User: The target is a DUF3291 domain-containing protein from Shimia, possibly just one domain of it: MVLVAIGAAKLLHWWDMPQFTVLTALSLRQARAMEENLRADVFPHANHFFSLTVWTSPAAMRRFATSGAHRHALKMGSRLTDTSRFHVYWAEEIPRIPDALAEWHTALPEPLRAQVPRDAA

The starting design is a 63-residue minibinder: QIYFEIGENSIRVLLEVEDDLYILFTFVRDDDGNYFLIARVFEADDDYDDDDDDPITLYYEIQ

Predicted complex (target, then binder):
């Protein structure tokens, strides 16, 4: 069993992308340096940027989320992005991106599902 | 450290964020006149045994 965390953010303005990318790069380096991290990735989808991290331990995921470069990125990210939707679930193995997106989408509150379609145009 | 390269339909900016961590930003105009900002995040340290830490690519179409 592996713990999967997937979240989405939409940039407020195109000129926020350079700063967002810097924060993302530092957060990915932090995640990938942890022994309990099995995957750390960020990808574009449906006008949002998604983060996908996979862990062997909930405690490790919490340490990543609340410390270091990622903690700084969360603080600054509130100024760069409109929304952040985060979903955590257990899986048998590291998911493929389409499968993680499907899990994220089914966990959305109904009013938000139309804003981020599962299949991007 | 920042490096610039300017082409006919593109501007590329290489930024070193910290030791061995780089972002290559490409501001590009495609053949249809659409503008994109593309960011490739990579590390200079080539670990041949660690292909799963491959670069990521983000893009944003400028409206």

Where do they meet?

Expert: The binder's strands cover a largely hydrophobic, helical stretch of the target from Trp14 to Arg32, along with target strand residues Val42, Phe43, Pro44 and Phe49. All structures and outcomes here are computed predictions, not laboratory measurements.

User: With that binder as the baseline, what do Leu21 to Arg, Glu43 to Gly and Ile56 to Val do?

Expert: Predicted affinity falls sharply. In the baseline, Leu21 rests against target Ala25 and Arg29, Glu43 forms a salt bridge with that arginine, and Ile56 touches target Leu28. The candidate cannot be placed reliably, but adding positive charge near an arginine while removing an acid is plausibly unfavorable.

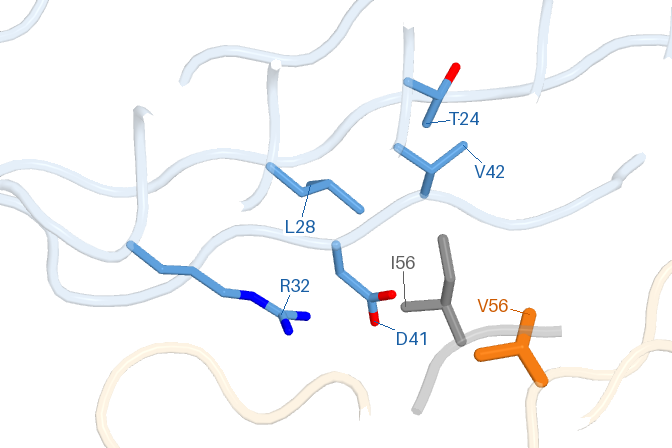
Ile56 to Val, overlaid on the baseline pose, with the old side chain gray, the new orange, and target residues including Leu28 and Val42 blue. Each close-up shows one of several predicted models, with close polar atoms joined by dashes; only those that persist from model to model count as bonds in the text.

User: What about Val17 to Phe, Ile23 to Gln and Leu58 to Met?

Expert: There is a large fall in predicted affinity. Val17 normally meets target Leu26, Ile23 covers target Thr21, Val22 and Ala25, and Leu58 reaches the target's strands. Burying a polar glutamine may be costly, though the new contacts are uncertain.

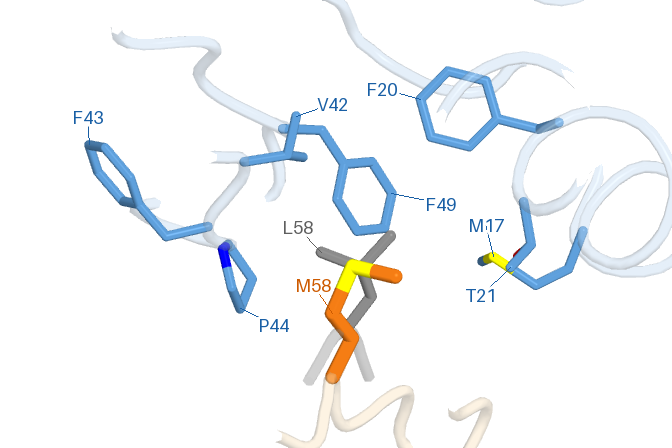
Leu58 to Met near target Val42, Phe43 and Phe49.

User: And Phe25 to His, Ile56 to Trp and Tyr59 to Phe?

Expert: Predicted affinity falls steeply, leaving no dependable pose. Baseline Phe25 lies against target Pro18 and Thr21, and Tyr59 against target Pro44. Histidine may be too polar for its patch, or tryptophan too bulky beside target Leu28.

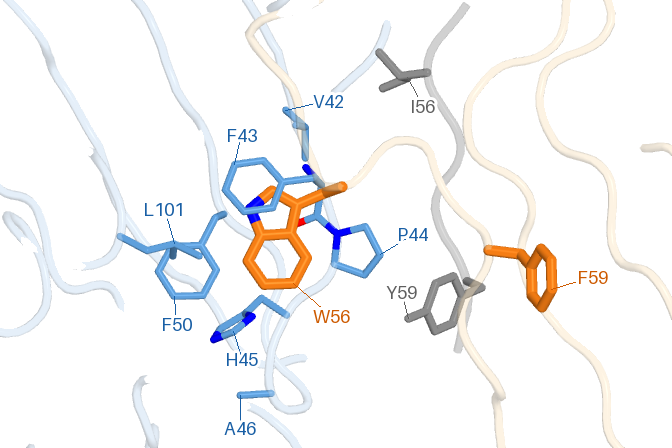
Ile56 to Trp and Tyr59 to Phe, overlaid on the baseline pose near target Val42, Phe43 and Pro44.

User: How about Asp19 to Tyr, Asp20 to Glu, Leu37 to His and Ile56 to Phe?

Expert: This candidate falls far below the baseline in predicted affinity. Asp19 originally makes a backbone hydrogen bond with target Arg29, which Asp20 only grazes, while Leu37 covers target Met17 and Pro18. Histidine might suit that greasy surface poorly, but no trustworthy pose supports a specific cause.

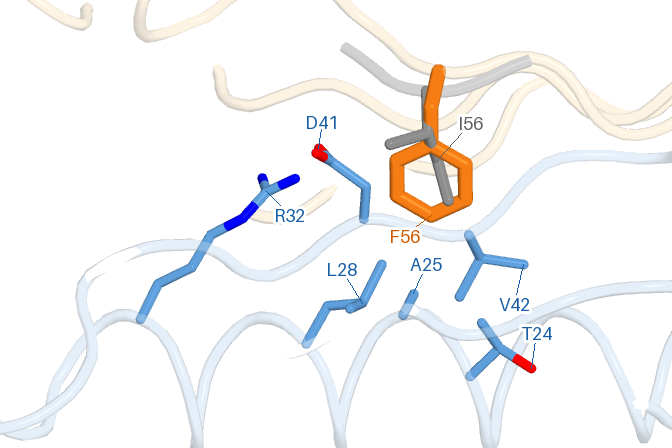
Ile56 to Phe near target Ala25, Leu28 and Val42.

User: What follows from Leu21 to Gln, Ile56 to Met, Tyr59 to Phe and Ile62 to Tyr?

Expert: Predicted affinity falls a long way, and the binder's placement becomes unclear. Leu21, Ile56 and Ile62 supply branched hydrophobic contacts to target Ala25, Leu28 and Trp14 respectively. Changing their shape or polarity could loosen that fit.

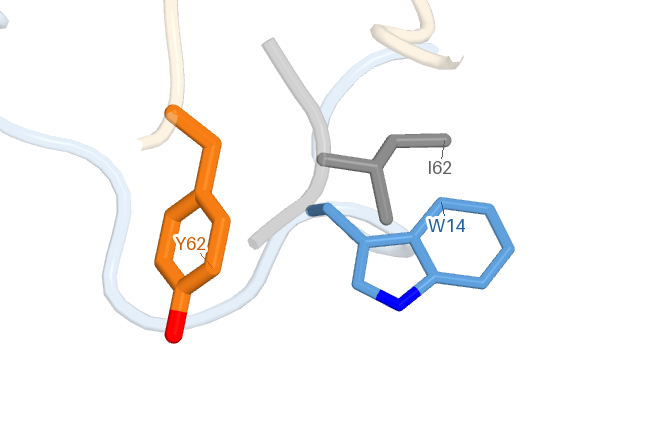
Ile62 to Tyr, overlaid on the baseline pose beside target Trp14.

User: Suppose the replacements are Asp20 to Gly, Leu21 to Trp, Phe25 to Ile and Tyr60 to Ala?

Expert: The result is a steep fall in predicted affinity. Baseline Tyr60 nestles among target Leu11, Trp14, Met17 and Phe49. Alanine would probably leave a gap, although the pose is unresolved and the other replacements may contribute.

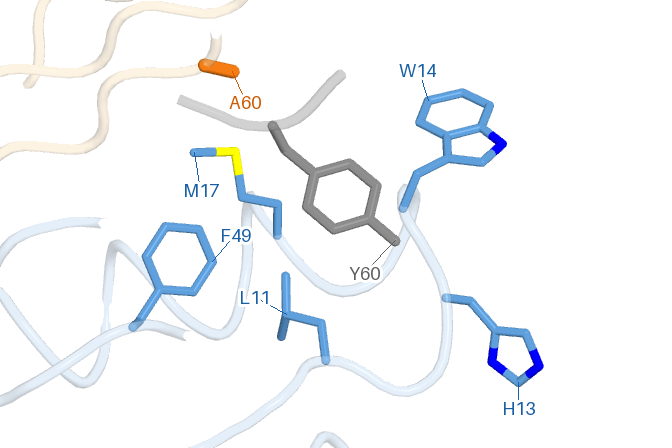
Tyr60 to Ala, overlaid on the baseline pose near target Leu11, Trp14, Met17 and Phe49.

User: And Phe25 to Val, Glu43 to Tyr and Asp53 to Glu?

Expert: Predicted affinity falls heavily, with no reliable placement. Asp53 only brushes target Arg32, so likelier causes are valine's shorter reach toward target Pro18 and removal of the acid paired with target Arg29.

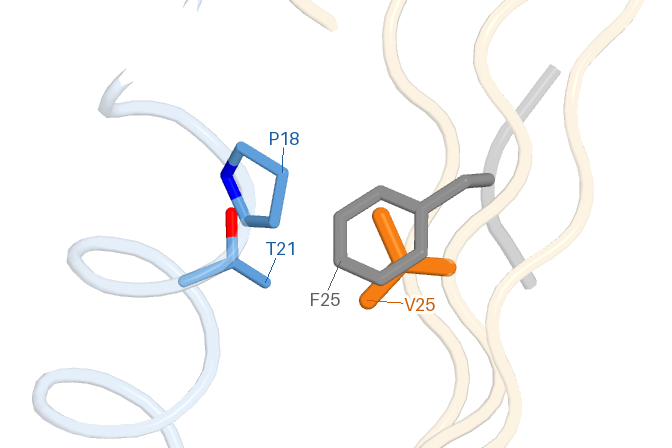
Phe25 to Val beside target Pro18 and Thr21.

User: What do Ile23 to Thr, Glu43 to Pro, Pro55 to Gly and Ile56 to Val give?

Expert: They bring a large fall in predicted affinity and an uncertain pose. Pro55 has no consistent partner to lose. Proline at binder position 43 cannot form the salt bridge and may distort its strand, while threonine and valine offer the target helix less hydrophobic surface.

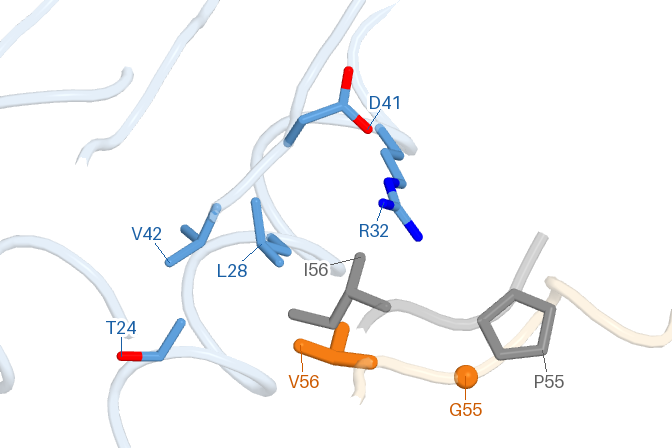
Ile56 to Val and Pro55 to Gly near target Leu28 and Arg32.

User: How do Glu18 to Tyr, Leu37 to Phe and Ile56 to Leu fare?

Expert: Predicted affinity falls. Tyr18 keeps the contact with target Leu26 but loses glutamate's salt bridge to target Arg29. Phe37 gains target Trp14, and Leu56 gains target Ala25 and Val42. Elsewhere, binder Asp20 pairs with the arginine and Leu58 packs more widely, but Asp19 loses its hydrogen bond, and Val17 and Leu21 lose some packing. The losses seem to outweigh the gains.

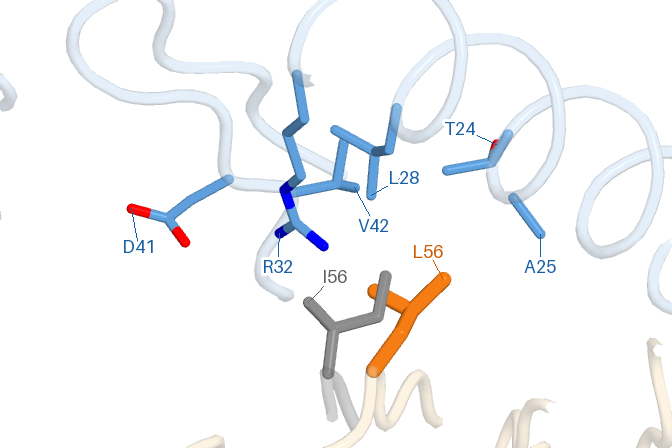
Ile56 to Leu near target Ala25, Leu28 and Val42.

User: What about Glu18 to Trp, Leu21 to Thr and Tyr60 to Phe?

Expert: Predicted affinity falls sharply. Glu18 and Leu21 both lie against target Arg29 in the baseline, so disturbing that patch is a possible cause. Without a credible pose or a separate candidate, the role of Tyr60's hydroxyl stays open.

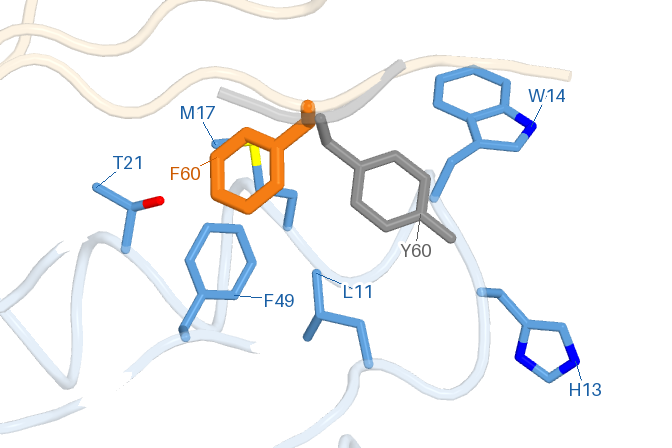
Tyr60 to Phe, overlaid on the baseline pose near target Trp14, Met17 and Phe49.

User: And Asp20 to His, Asp54 to Asn and Tyr59 to Ile?

Expert: Predicted affinity rises, and this candidate becomes the baseline. Where Asp54 hardly reaches target Arg32, Asn54 packs against it and makes a backbone hydrogen bond. His20 still only grazes target Arg29, and Ile59 gives up tyrosine's firmer contact with target Pro44. The new loop contact may explain the gain, though it is not isolated.

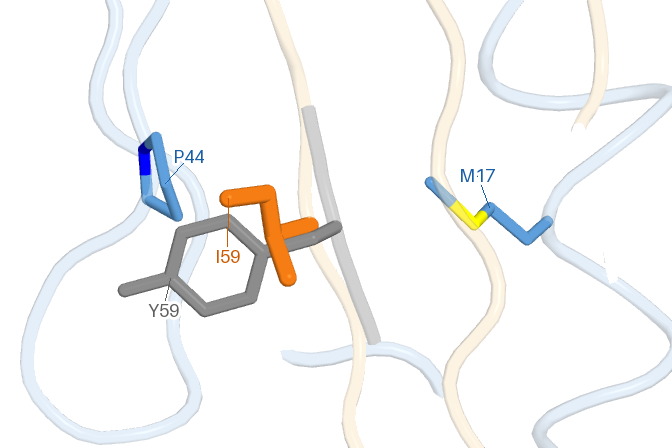
Tyr59 to Ile near target Met17 and Pro44.

User: From there, what do Leu21 to Lys, Glu43 to Asp and Asn54 to Asp do?

Expert: A large fall in predicted affinity follows, with no clear pose. Lysine may repel target Arg29 where leucine packs against it, and the shorter Asp43 may miss the salt bridge. Asp54 could also weaken packing with target Arg32.

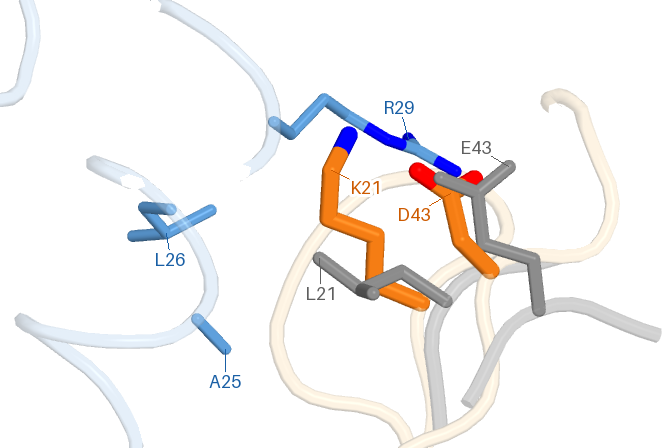
Leu21 to Lys and Glu43 to Asp, overlaid on the baseline pose near target Ala25 and Arg29.

User: How about Leu21 to Gln, Ile56 to Ser and Ile62 to Leu?

Expert: Predicted affinity falls far. The new contacts cannot be trusted, but glutamine and serine probably substitute poorly for hydrophobic side chains against target Ala25 and Leu28. Leucine's effect beside target Trp14 cannot be separated out.

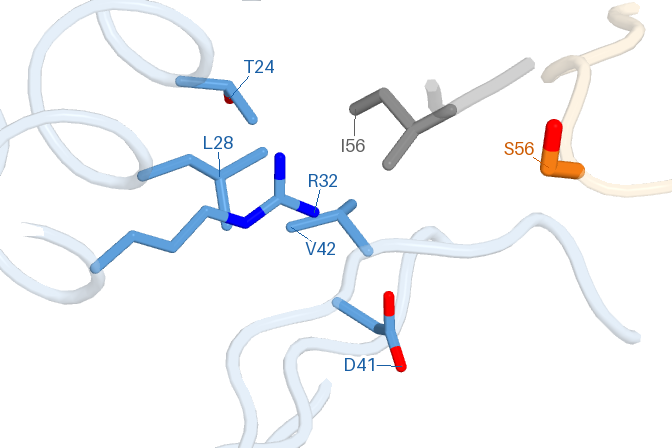
Ile56 to Ser, overlaid on the baseline pose near target Thr24 and Leu28.

User: What happens with Ile2 to Val, Asn54 to Asp and Ile59 to Tyr?

Expert: The candidate's predicted affinity falls. Neither residue at binder position 2 holds a target contact. Asp54 keeps the backbone hydrogen bond to target Arg32 but loses the packing, while Tyr59 regains target Pro44. This suggests that Asn54, Ile59 or both are useful.

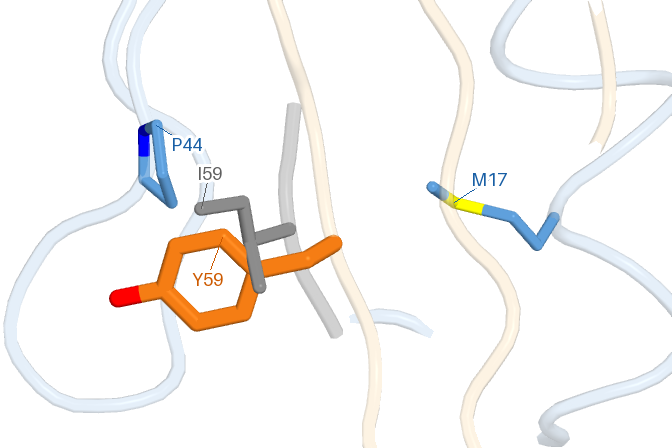
Ile59 to Tyr near target Met17 and Pro44.

User: And Leu15 to Glu, Leu21 to Lys, Phe25 to Leu and Ile56 to Val?

Expert: Predicted affinity falls steeply, and placement is unreliable. Leu15 only skims target Val22, but glutamate there and lysine at binder position 21 bring charges to a hydrophobic face. The smaller Leu25 and Val56 may also cover target Pro18 and Leu28 less well.

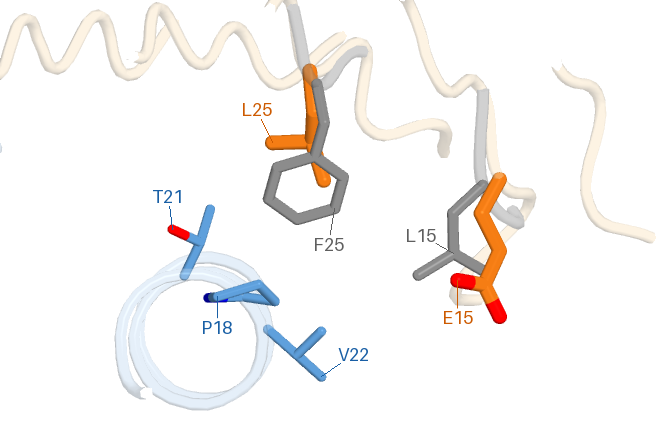
Phe25 to Leu and Leu15 to Glu near target Pro18, Thr21 and Val22.

User: What about Phe4 to Ile, Phe25 to Trp, Leu37 to Phe and Asp46 to Pro?

Expert: Predicted affinity rises, making this the baseline. Trp25 keeps the contact with target Pro18, adds target Val22 and hydrogen bonds to target Thr21, which phenylalanine only packs against. Leu37 touches target Trp14 and Met17 in the preceding baseline, and Phe37 extends this to target Pro18. Binder Tyr60 also gains target His13. Ile4 and Pro46 make no lasting contacts, so the larger aromatics are the likelier contributors, though neither can be credited alone.

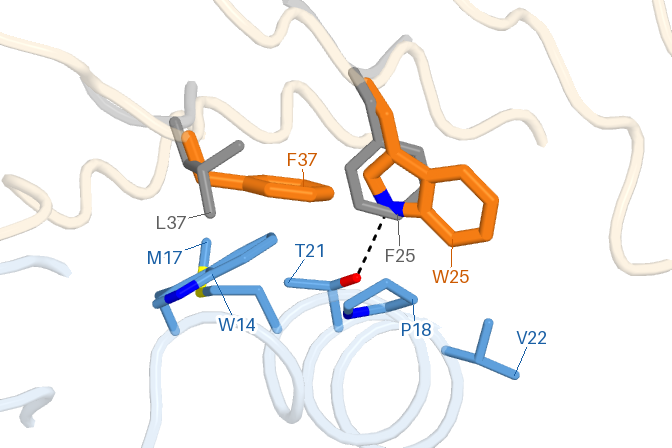
Phe25 to Trp and Leu37 to Phe near target Trp14, Met17, Pro18, Thr21 and Val22.

User: Which design is best overall?

Expert: This baseline, with a confidently modelled interface and predicted affinity far above the start: QIYIEIGENSIRVLLEVEDHLYILWTFVRDDDGNYFFIARVFEADPDYDDDDDNPITLIYEIQ

It carries Phe4 to Ile, Asp20 to His, Phe25 to Trp, Leu37 to Phe, Asp46 to Pro, Asp54 to Asn and Tyr59 to Ile.

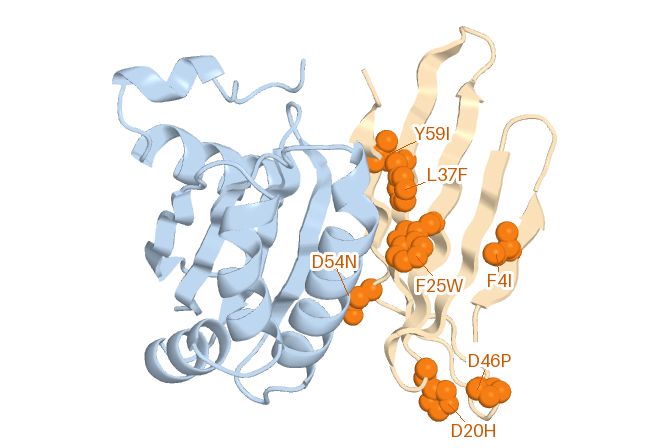
The final complex, with the target pale blue, the binder pale orange and side chains that differ from the start as orange spheres.

User: What does this target want from a binder?

Expert: The predictions favor a hydrophobic sheet with aromatic Trp25, Phe37 and Tyr60 around target Trp14, Met17 and Pro18. Aliphatic Leu21, Ile23 and Ile56 follow the target helix, and Leu58 meets its strands. At the edge, they favor acidic Glu18 and Glu43 beside target Arg29, and Asn54 against target Arg32.

They disfavor candidates that shrink the hydrophobic side chains or make them polar, remove those acids, or put positive charge at binder position 21. Because replacements always come in groups, each preference remains an inference.